# Side-chain replacements in an antibody against a DUF1858 domain

The binder, an antibody Fv, covered a largely helical surface and an adjoining loop of a DUF1858 domain-containing protein from a Nitrospirota bacterium. All structures and all changes in binding described here were computed, not measured.

Target: MLYNMPVPDGINADTKVSTLFREYPETIDYLLSLGLCECKDTIVMALKEVAKEKGMDLDKLLREVKSRVR

Starting design: VH: DVQLQQSGAELVRPGASVKLSCKASGYDFTSFPMHWVKQTPVHGLEWIGAIFPGSGINAYSQKFKGKATKTADKSSSTAYMELRSLTSEDSAVYYCTIWNLRIGGLDYWGQGTLVTVSS VL: DIVMTQSPKSMSMSVGERVTLSCKASENSIWGPSWYQQKPEQSPKLLIYGDSNRYTGVPDRFTGSGSATDFTLTLSSVQAEDLADYYCGQEGVLSGTFGAGTKLELK

Modelled complex:
């Protein structure tokens, strides 16, 4: 497993919350502010599912998440 | 040179409250969760709770809800924990420690604060 | 909500012997377990994180291993300076729990 998936700027609508916690820790404080947690049902959600569940604009959610990775 | 400097030992009477401090230096205080841990000979290490200083979001072990209150002051890079309604069961060493979210472990610990509740 | 069940409670060993400590978690975690060493009058020290990764400065005689919920810490050859209390833990960003600990004593 020498080549793994981290592509630069790999955050999109299908990105899982678990991937953000593990690979993009700069996003964690923001994700917590949305009421997300490290619980089993939340960790497996993609960002598009988070937007739907929280009643958020997906494009805005993606911008907020991406802005923290720099 | 990450450092967590905790406040000095406390000798207090039952029923009082105490507020412990943990001053952080050598890293971005707002970017890493601060955890608090109780230690007694009987129970060993017990997790009290954690706070993310940037947002102030925190959580508590069920055992410590109503006993402990955590806060963080970003301007002084200092975390606080208040213990209320002290009893002899609260006599312990209390640690603040940084959860390193890059690796998933508690890699820097304060020196500990001894709280002795005398009867 | 994770419970860490740690065994044995204590163990008496001679220098040079092989030691195996056990820890069982009630649930999986995305972070993996950690192991801590604590000597008298000192703060705990991180030994192992994420199941099997040695923290900086930890001698290679310490080996973490295991699967989803069953974890071990192995000392290949105990040294006098390894006599301490050992704790397993399962921590997250805003969560945590510890095993009850294992005291490693000189026989």
């Amino acid at each position: 497993m020498l080549y793994n998936m981290p592509v630069p700027d790999g955050i999109n609508a299908d990105t899982k919350v678990s991937t953000l916690f593990r690979e993009y820790p700069e996003t964690i404080d923001y994700l917590l502010s949305l009421g997300l947690c490290e619980c089993k049902d939340t960790i497996v959600m993609a960002l598009k599912e988070v937007a739907k569940e929280k009643g958020m604009d997906l494009d805005k959610l993606l911008r907020e998440v991406k802005s923290r990775v720099r | 040179d990450v450092q967590l400097q905790q406040s000095g030992a406390e000798l207090v009477r039952p029923g009082a409250s105490v507020k412990l401090s943990c001053k952080a230096s050598g890293y971005d205080f707002t970017s890493f969760p601060m955890h608090w841990v109780k230690q007694t000979p009987v129970h060993g290490l017990e997790w009290i709770g954690a706070i993310f200083p940037g947002s102030g979001i925190n959580a508590y072990s069920q055992k410590f809800k109503g006993k402990a209150t955590k806060t963080a002051d970003k301007s002084s890079s200092t975390a606080y924990m208040e213990l209320r309604s002290l009893t002899s069961e609260d006599s312990a060493v209390y640690y603040c420690t940084i959860w390193n979210l890059r690796i998933g472990g508690l890699d820097y610990w304060g020196q500990g604060t001894l709280v002795t509740v005398s009867s | 909500d994770i419970v860490m069940t740690q065994s044995p409670k204590s163990m008496s060993m001679s220098v040079g012997e092989r030691v195996t400590l056990s820890c069982k978690a009630s649930e999986n975690s995305i972070w993996g377990p950690s192991w801590y060493q604590q000597k008298p009058e000192q703060s705990p020290k991180l030994l192992i994180y994420g199941d099997s990764n040695r923290y900086t400065g930890v001698p290679d005689r310490f080996t973490g291993s295991g699967s989803a919920t069953d974890f071990t810490l192995t000392l290949s050859s105990v040294q006098a300076e390894d006599l301490a209390d050992y704790y397993c833990g399962q921590e997250g960003v805003l969560s945590g729990t510890f095993g009850a600990g294992t005291k490693l004593e000189l026989k």

The covered surface mixed nonpolar target residues (F21, P25, I28, L32) with charged ones (R22, E26, D29, E38, K40). Numbering is sequential along each chain, not a standard antibody scheme.

## Round 1: heavy F52V and light E27Y

Introduced into the starting design, heavy F52V and light E27Y produced a large predicted loss in binding. Heavy F52, in CDR-H2, had packed against target I28, D29 and L32, while light E27, in CDR-L1, had formed a salt bridge with target K40. The variant could not be placed reliably, and either replacement could have been responsible.

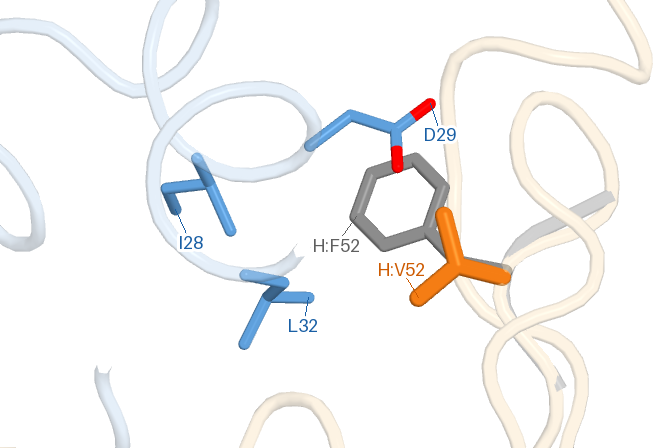
Heavy F52V overlaid on the earlier pose near target I28, D29 and L32, with the old side chain gray, the new one orange and target residues blue. Only one of the repeated predictions is pictured each time, with dashes for its possible hydrogen bonds; the description keeps to bonds found in a majority of the models.

## Round 2: heavy L101F

Predicted binding after heavy L101F was weaker. Both side chains at this CDR-H3 position touched target P25, but the salt bridges from heavy R102 to target E26 and light E27 to target K40 disappeared. The bulkier ring may have displaced its neighbors.

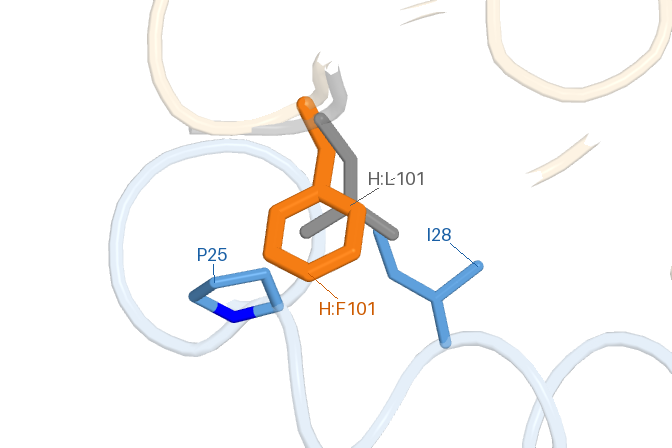
Heavy L101F beside target P25 and I28.

## Round 3: light V93M

Bearing light V93M, the binder was predicted to bind far less strongly. This CDR-L3 valine had nestled against target F21, I28 and E38, with a backbone hydrogen bond to E38. No dependable pose emerged for methionine, perhaps because it was too long for the space.

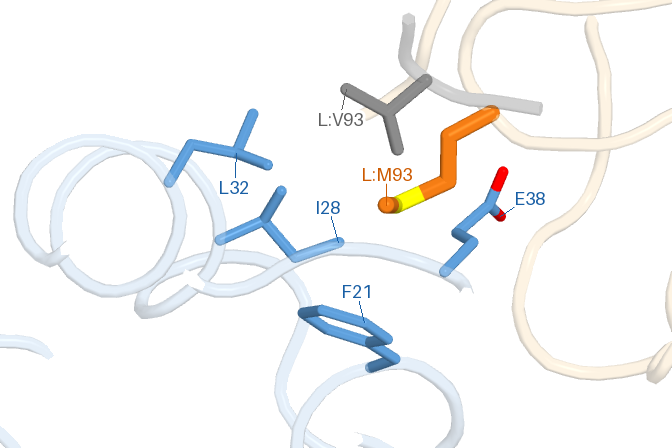
Light V93M among target F21, I28, L32 and E38.

## Round 4: heavy R102Y and light G92D

What heavy R102Y and light G92D produced was weaker predicted binding. The CDR-H3 tyrosine kept arginine's contact with target P25 but gave up its salt bridge to target E26. In CDR-L3, where glycine had only grazed target E38, aspartate put one negative charge beside another.

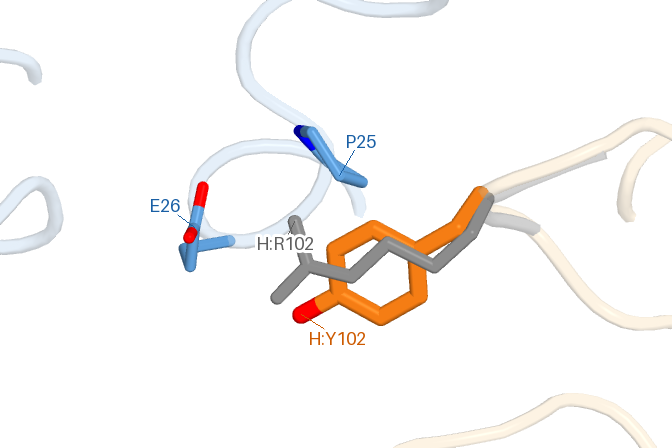
Heavy R102Y beside target P25 and E26.

## Round 5: heavy R102Y

Against the target, heavy R102Y alone made for a better predicted binder, which became the working design. Tyrosine lay against target P25 and E26, and ring packing apparently outweighed the lost salt bridge. The comparison also attributed the loss in round 4 to light G92D, probably through repulsion from target E38.

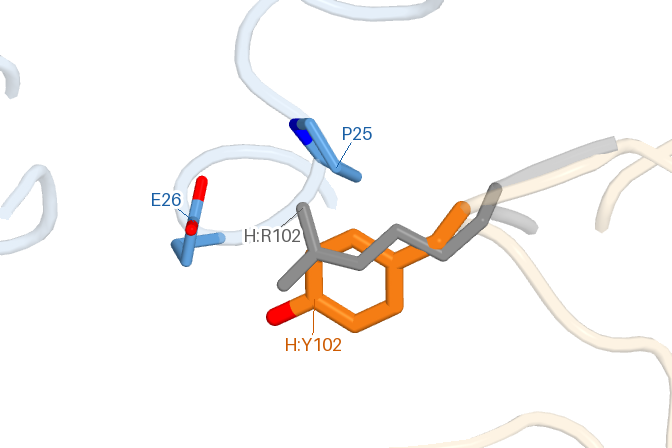
Heavy R102Y with target P25 and E26.

## Round 6: light I30F

Introduced into the working design, light I30F produced a predicted gain in binding and was carried forward. Isoleucine at this CDR-L1 position had reached only target R22. Phenylalanine spread across target S18, F21, R22 and I43 and made a backbone hydrogen bond to R22, suggesting that a broad nonpolar ring suited this patch.

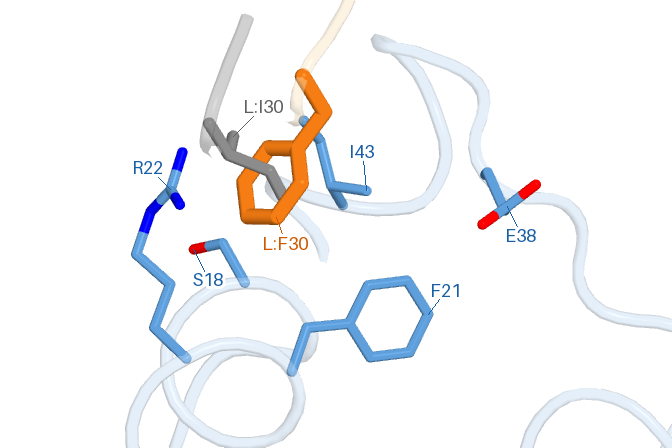
Light I30F among target S18, F21, R22, E38 and I43.

## Round 7: heavy F52K

Computed binding after heavy F52K was much weaker. Lysine kept phenylalanine's contact with target D29 and added a salt bridge, but heavy S55 lost its backbone and side-chain hydrogen bonds to that aspartate. The new charge pair seemed a poor exchange for the ring and the serine's bonds.

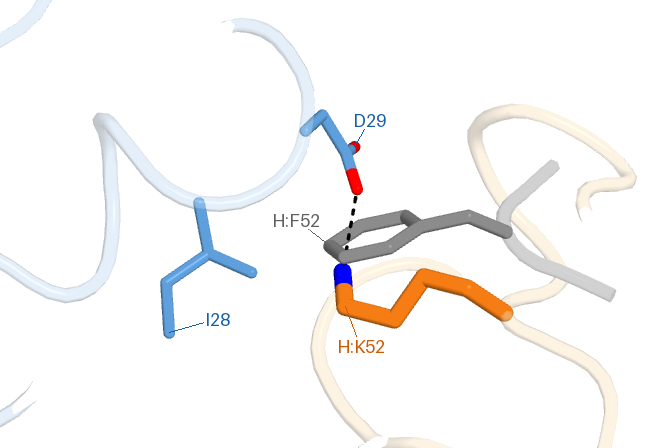
Heavy F52K beside target I28 and D29.

## Round 8: light F30H

Bearing light F30H, the binder was expected to bind much less strongly. Histidine formed a hydrogen bond to target E38 but surrendered the packing on target S18, F21, R22 and I43 and the backbone bond to R22. Its smaller, polar ring probably covered that patch poorly.

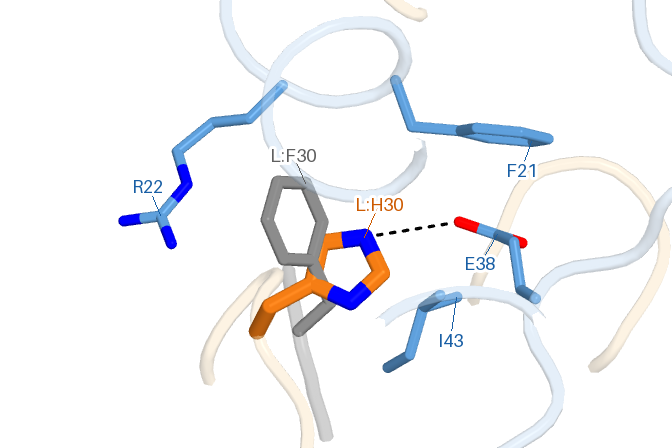
Light F30H near target F21, R22, E38 and I43, with the old binder overlaid on the new pose.

## Round 9: heavy F52H

Heavy F52H produced far weaker predicted binding. Phenylalanine had rested on target D29, whereas the histidine variant had no trustworthy pose. Together with round 7, this suggested that the position needed nonpolar bulk more than a polar partner for the aspartate.

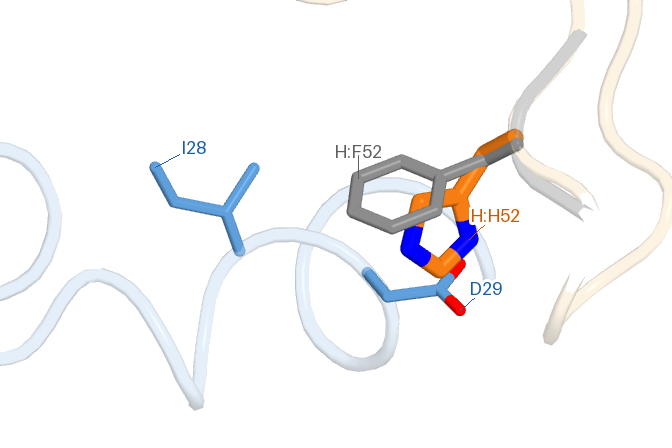
Heavy F52H overlaid on the earlier pose near target I28 and D29.

## Round 10: heavy L101Y

Heavy L101Y made for a worse binder in the predictions. Tyrosine extended leucine's contact from target P25 to I28, but light L94 and S95 lost hydrogen bonds to target E38. As in round 2, an aromatic ring here appeared to unsettle contacts elsewhere.

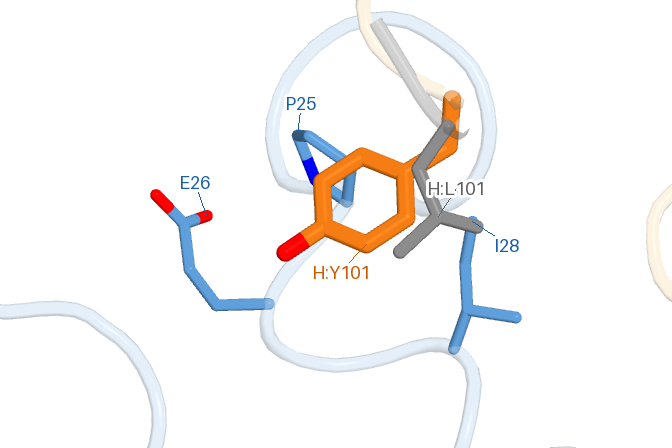
Heavy L101Y beside target P25, E26 and I28.

## Round 11: heavy L101M and light F30W

Introduced together, heavy L101M and light F30W produced a large computed loss in binding. Methionine touched target I28 as well as P25. Tryptophan retained target F21, R22 and I43 but lost S18 and the backbone bond to R22. It may have been oversized, although neither replacement was tested alone.

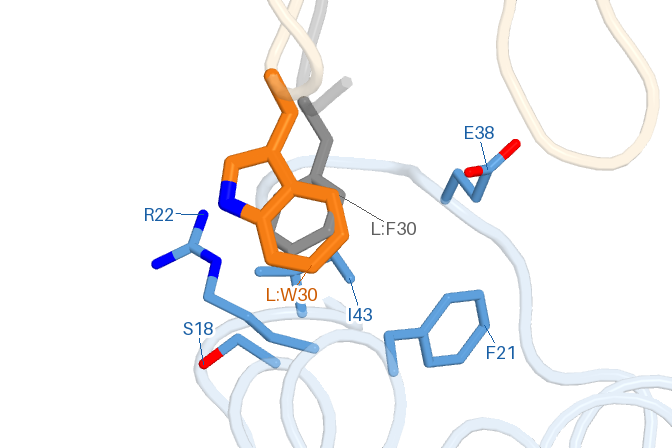
Light F30W among target S18, F21, R22, E38 and I43.

## Round 12: light F30G and light L94N

Modelled binding after light F30G and L94N was much weaker, and the pose was uncertain. Glycine removed the ring that had covered target F21 and its neighbors, while asparagine replaced a CDR-L3 leucine that had packed on target L32. Either loss of nonpolar surface could have mattered.

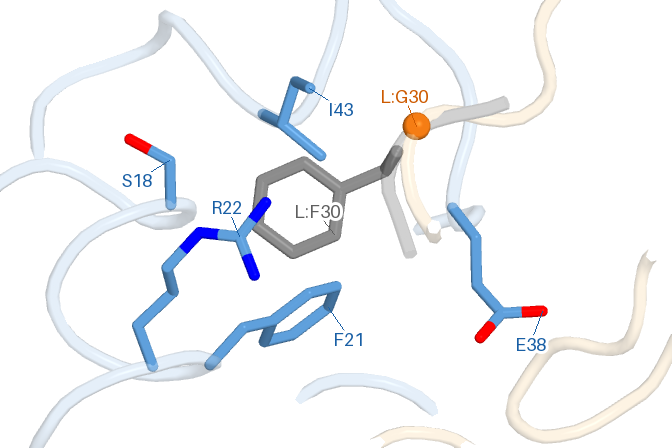
Light F30G overlaid on the earlier pose near target S18, F21, R22, E38 and I43.

## Round 13: heavy W99F and light W31Y

Bearing heavy W99F and light W31Y, the binder was predicted to bind more strongly, and both entered the working design. Neither residue at heavy 99, in CDR-H3, touched the target consistently. In CDR-L1, tryptophan had packed on target F21 and I28 and hydrogen-bonded to E38, whereas tyrosine only packed on E38. Elsewhere, heavy F52 and I57 gained contact with target L32 and S33, respectively, while CDR-L3 lost hydrogen bonds to target E38. These shifts did not clearly explain the gain, and neither replacement could be credited alone.

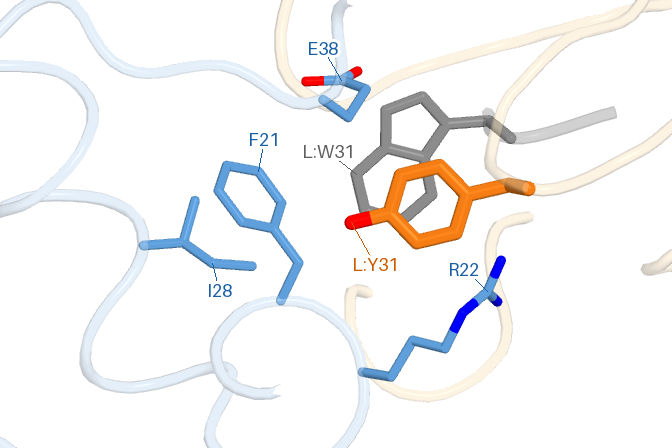
Light W31Y near target F21, R22, I28 and E38.

## Round 14: light S29N

Light S29N left predicted binding essentially unaltered and was not kept. Neither serine nor asparagine at this CDR-L1 position made lasting contact with the target.

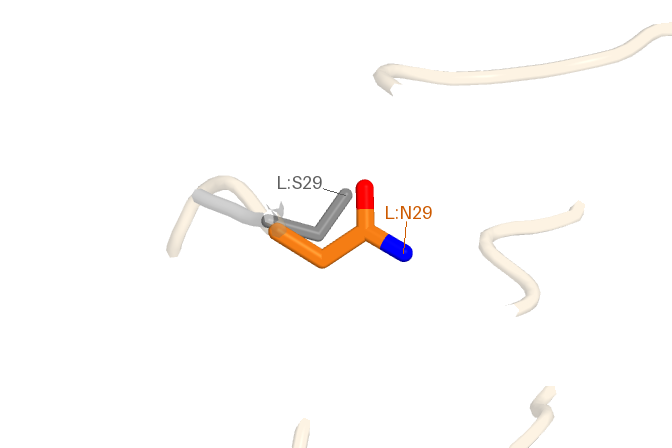
Light S29N, with no target residue near enough to be drawn.

## Round 15: heavy F99Y and light F30I

Against the target, heavy F99Y and light F30I made for a far worse predicted binder. Heavy 99 still made no regular contact. Isoleucine at light 30 kept target S18, R22 and I43 but lost F21, E38 and the backbone bond to R22. This agreed with round 6, though the heavy replacement may also have contributed.

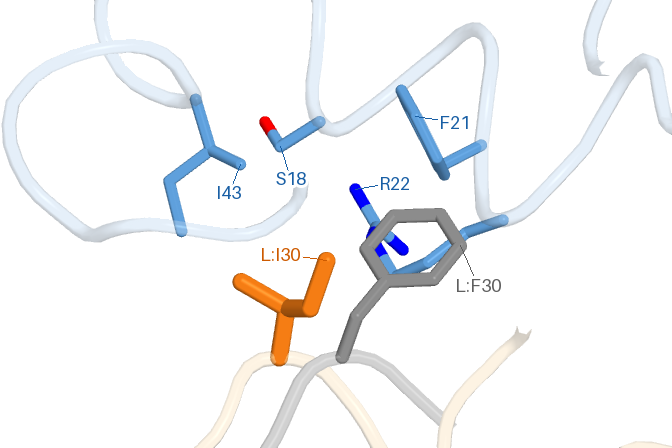
Light F30I near target S18, F21, R22 and I43, with the old binder overlaid on the new pose.

## Round 16: heavy F32D and light S29N

Introduced into the working design, heavy F32D and light S29N produced a large predicted loss in binding. Heavy F32, in CDR-H1, had only brushed target Y3, and neither new residue engaged the target. Light F30 nevertheless lost its backbone bond to target R22, and light F30 and Y31 lost contact with target E38. Because light S29N alone had been neutral, heavy F32D was the likelier cause, perhaps by removing support for the binding loops.

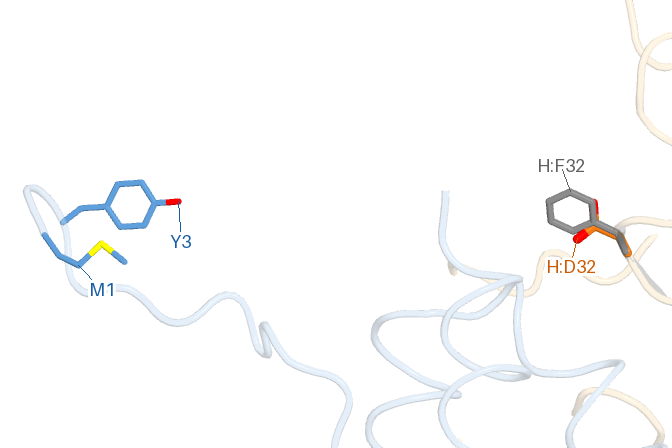
Heavy F32D near target M1 and Y3.

## Round 17: heavy D28N

Predicted binding after heavy D28N was about the same, and the replacement was not kept. This CDR-H1 position made no persistent target contact with or without its charge.

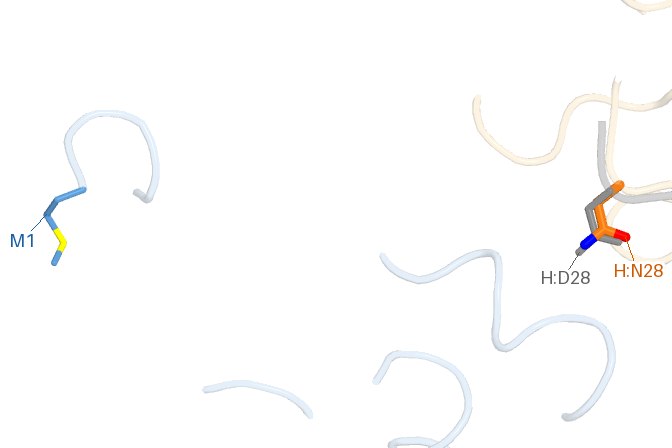
Heavy D28N near target M1.

## The final design and the target's preferences

The best design was that of round 13, carrying heavy W99F and R102Y and light I30F and W31Y. It was predicted to bind far better than the start, with a confidently modelled interface.

Final design: VH: DVQLQQSGAELVRPGASVKLSCKASGYDFTSFPMHWVKQTPVHGLEWIGAIFPGSGINAYSQKFKGKATKTADKSSSTAYMELRSLTSEDSAVYYCTIFNLYIGGLDYWGQGTLVTVSS VL: DIVMTQSPKSMSMSVGERVTLSCKASENSFYGPSWYQQKPEQSPKLLIYGDSNRYTGVPDRFTGSGSATDFTLTLSSVQAEDLADYYCGQEGVLSGTFGAGTKLELK

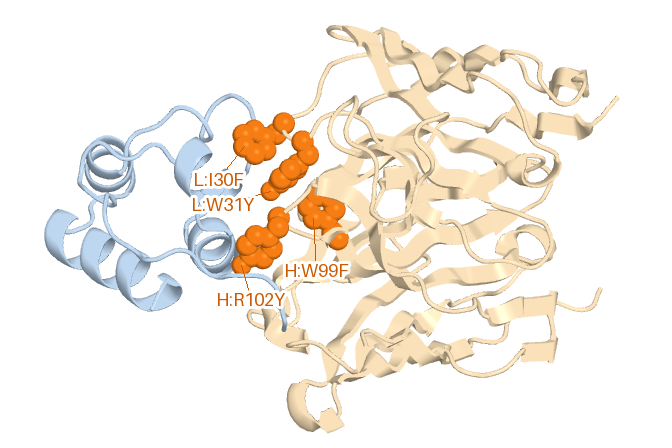
The final complex, with the target pale blue, the binder pale orange and side chains differing from the start as orange spheres.

The predictions favored phenylalanine at light 30 over target S18, F21, R22 and I43, and tyrosine at heavy 102 against target P25. At heavy 52 they favored phenylalanine on target D29 and L32, with heavy S55 hydrogen-bonding to D29. Aliphatic residues suited the middle of the site: leucine at heavy 101 on target P25 and I28, and compact valine at light 93 on target F21, I28 and E38. Heavy I57 and light L94 completed the cover of target L32. Heavy F99 and light Y31 were favored as a pair.

The predictions argued against polar replacements at heavy 52 or light 30, aromatic rings at heavy 101, a longer side chain at light 93, an acid at light 92 beside target E38, and probably an acid at heavy 32. Overall, they favored well-fitted nonpolar packing over charge pairing.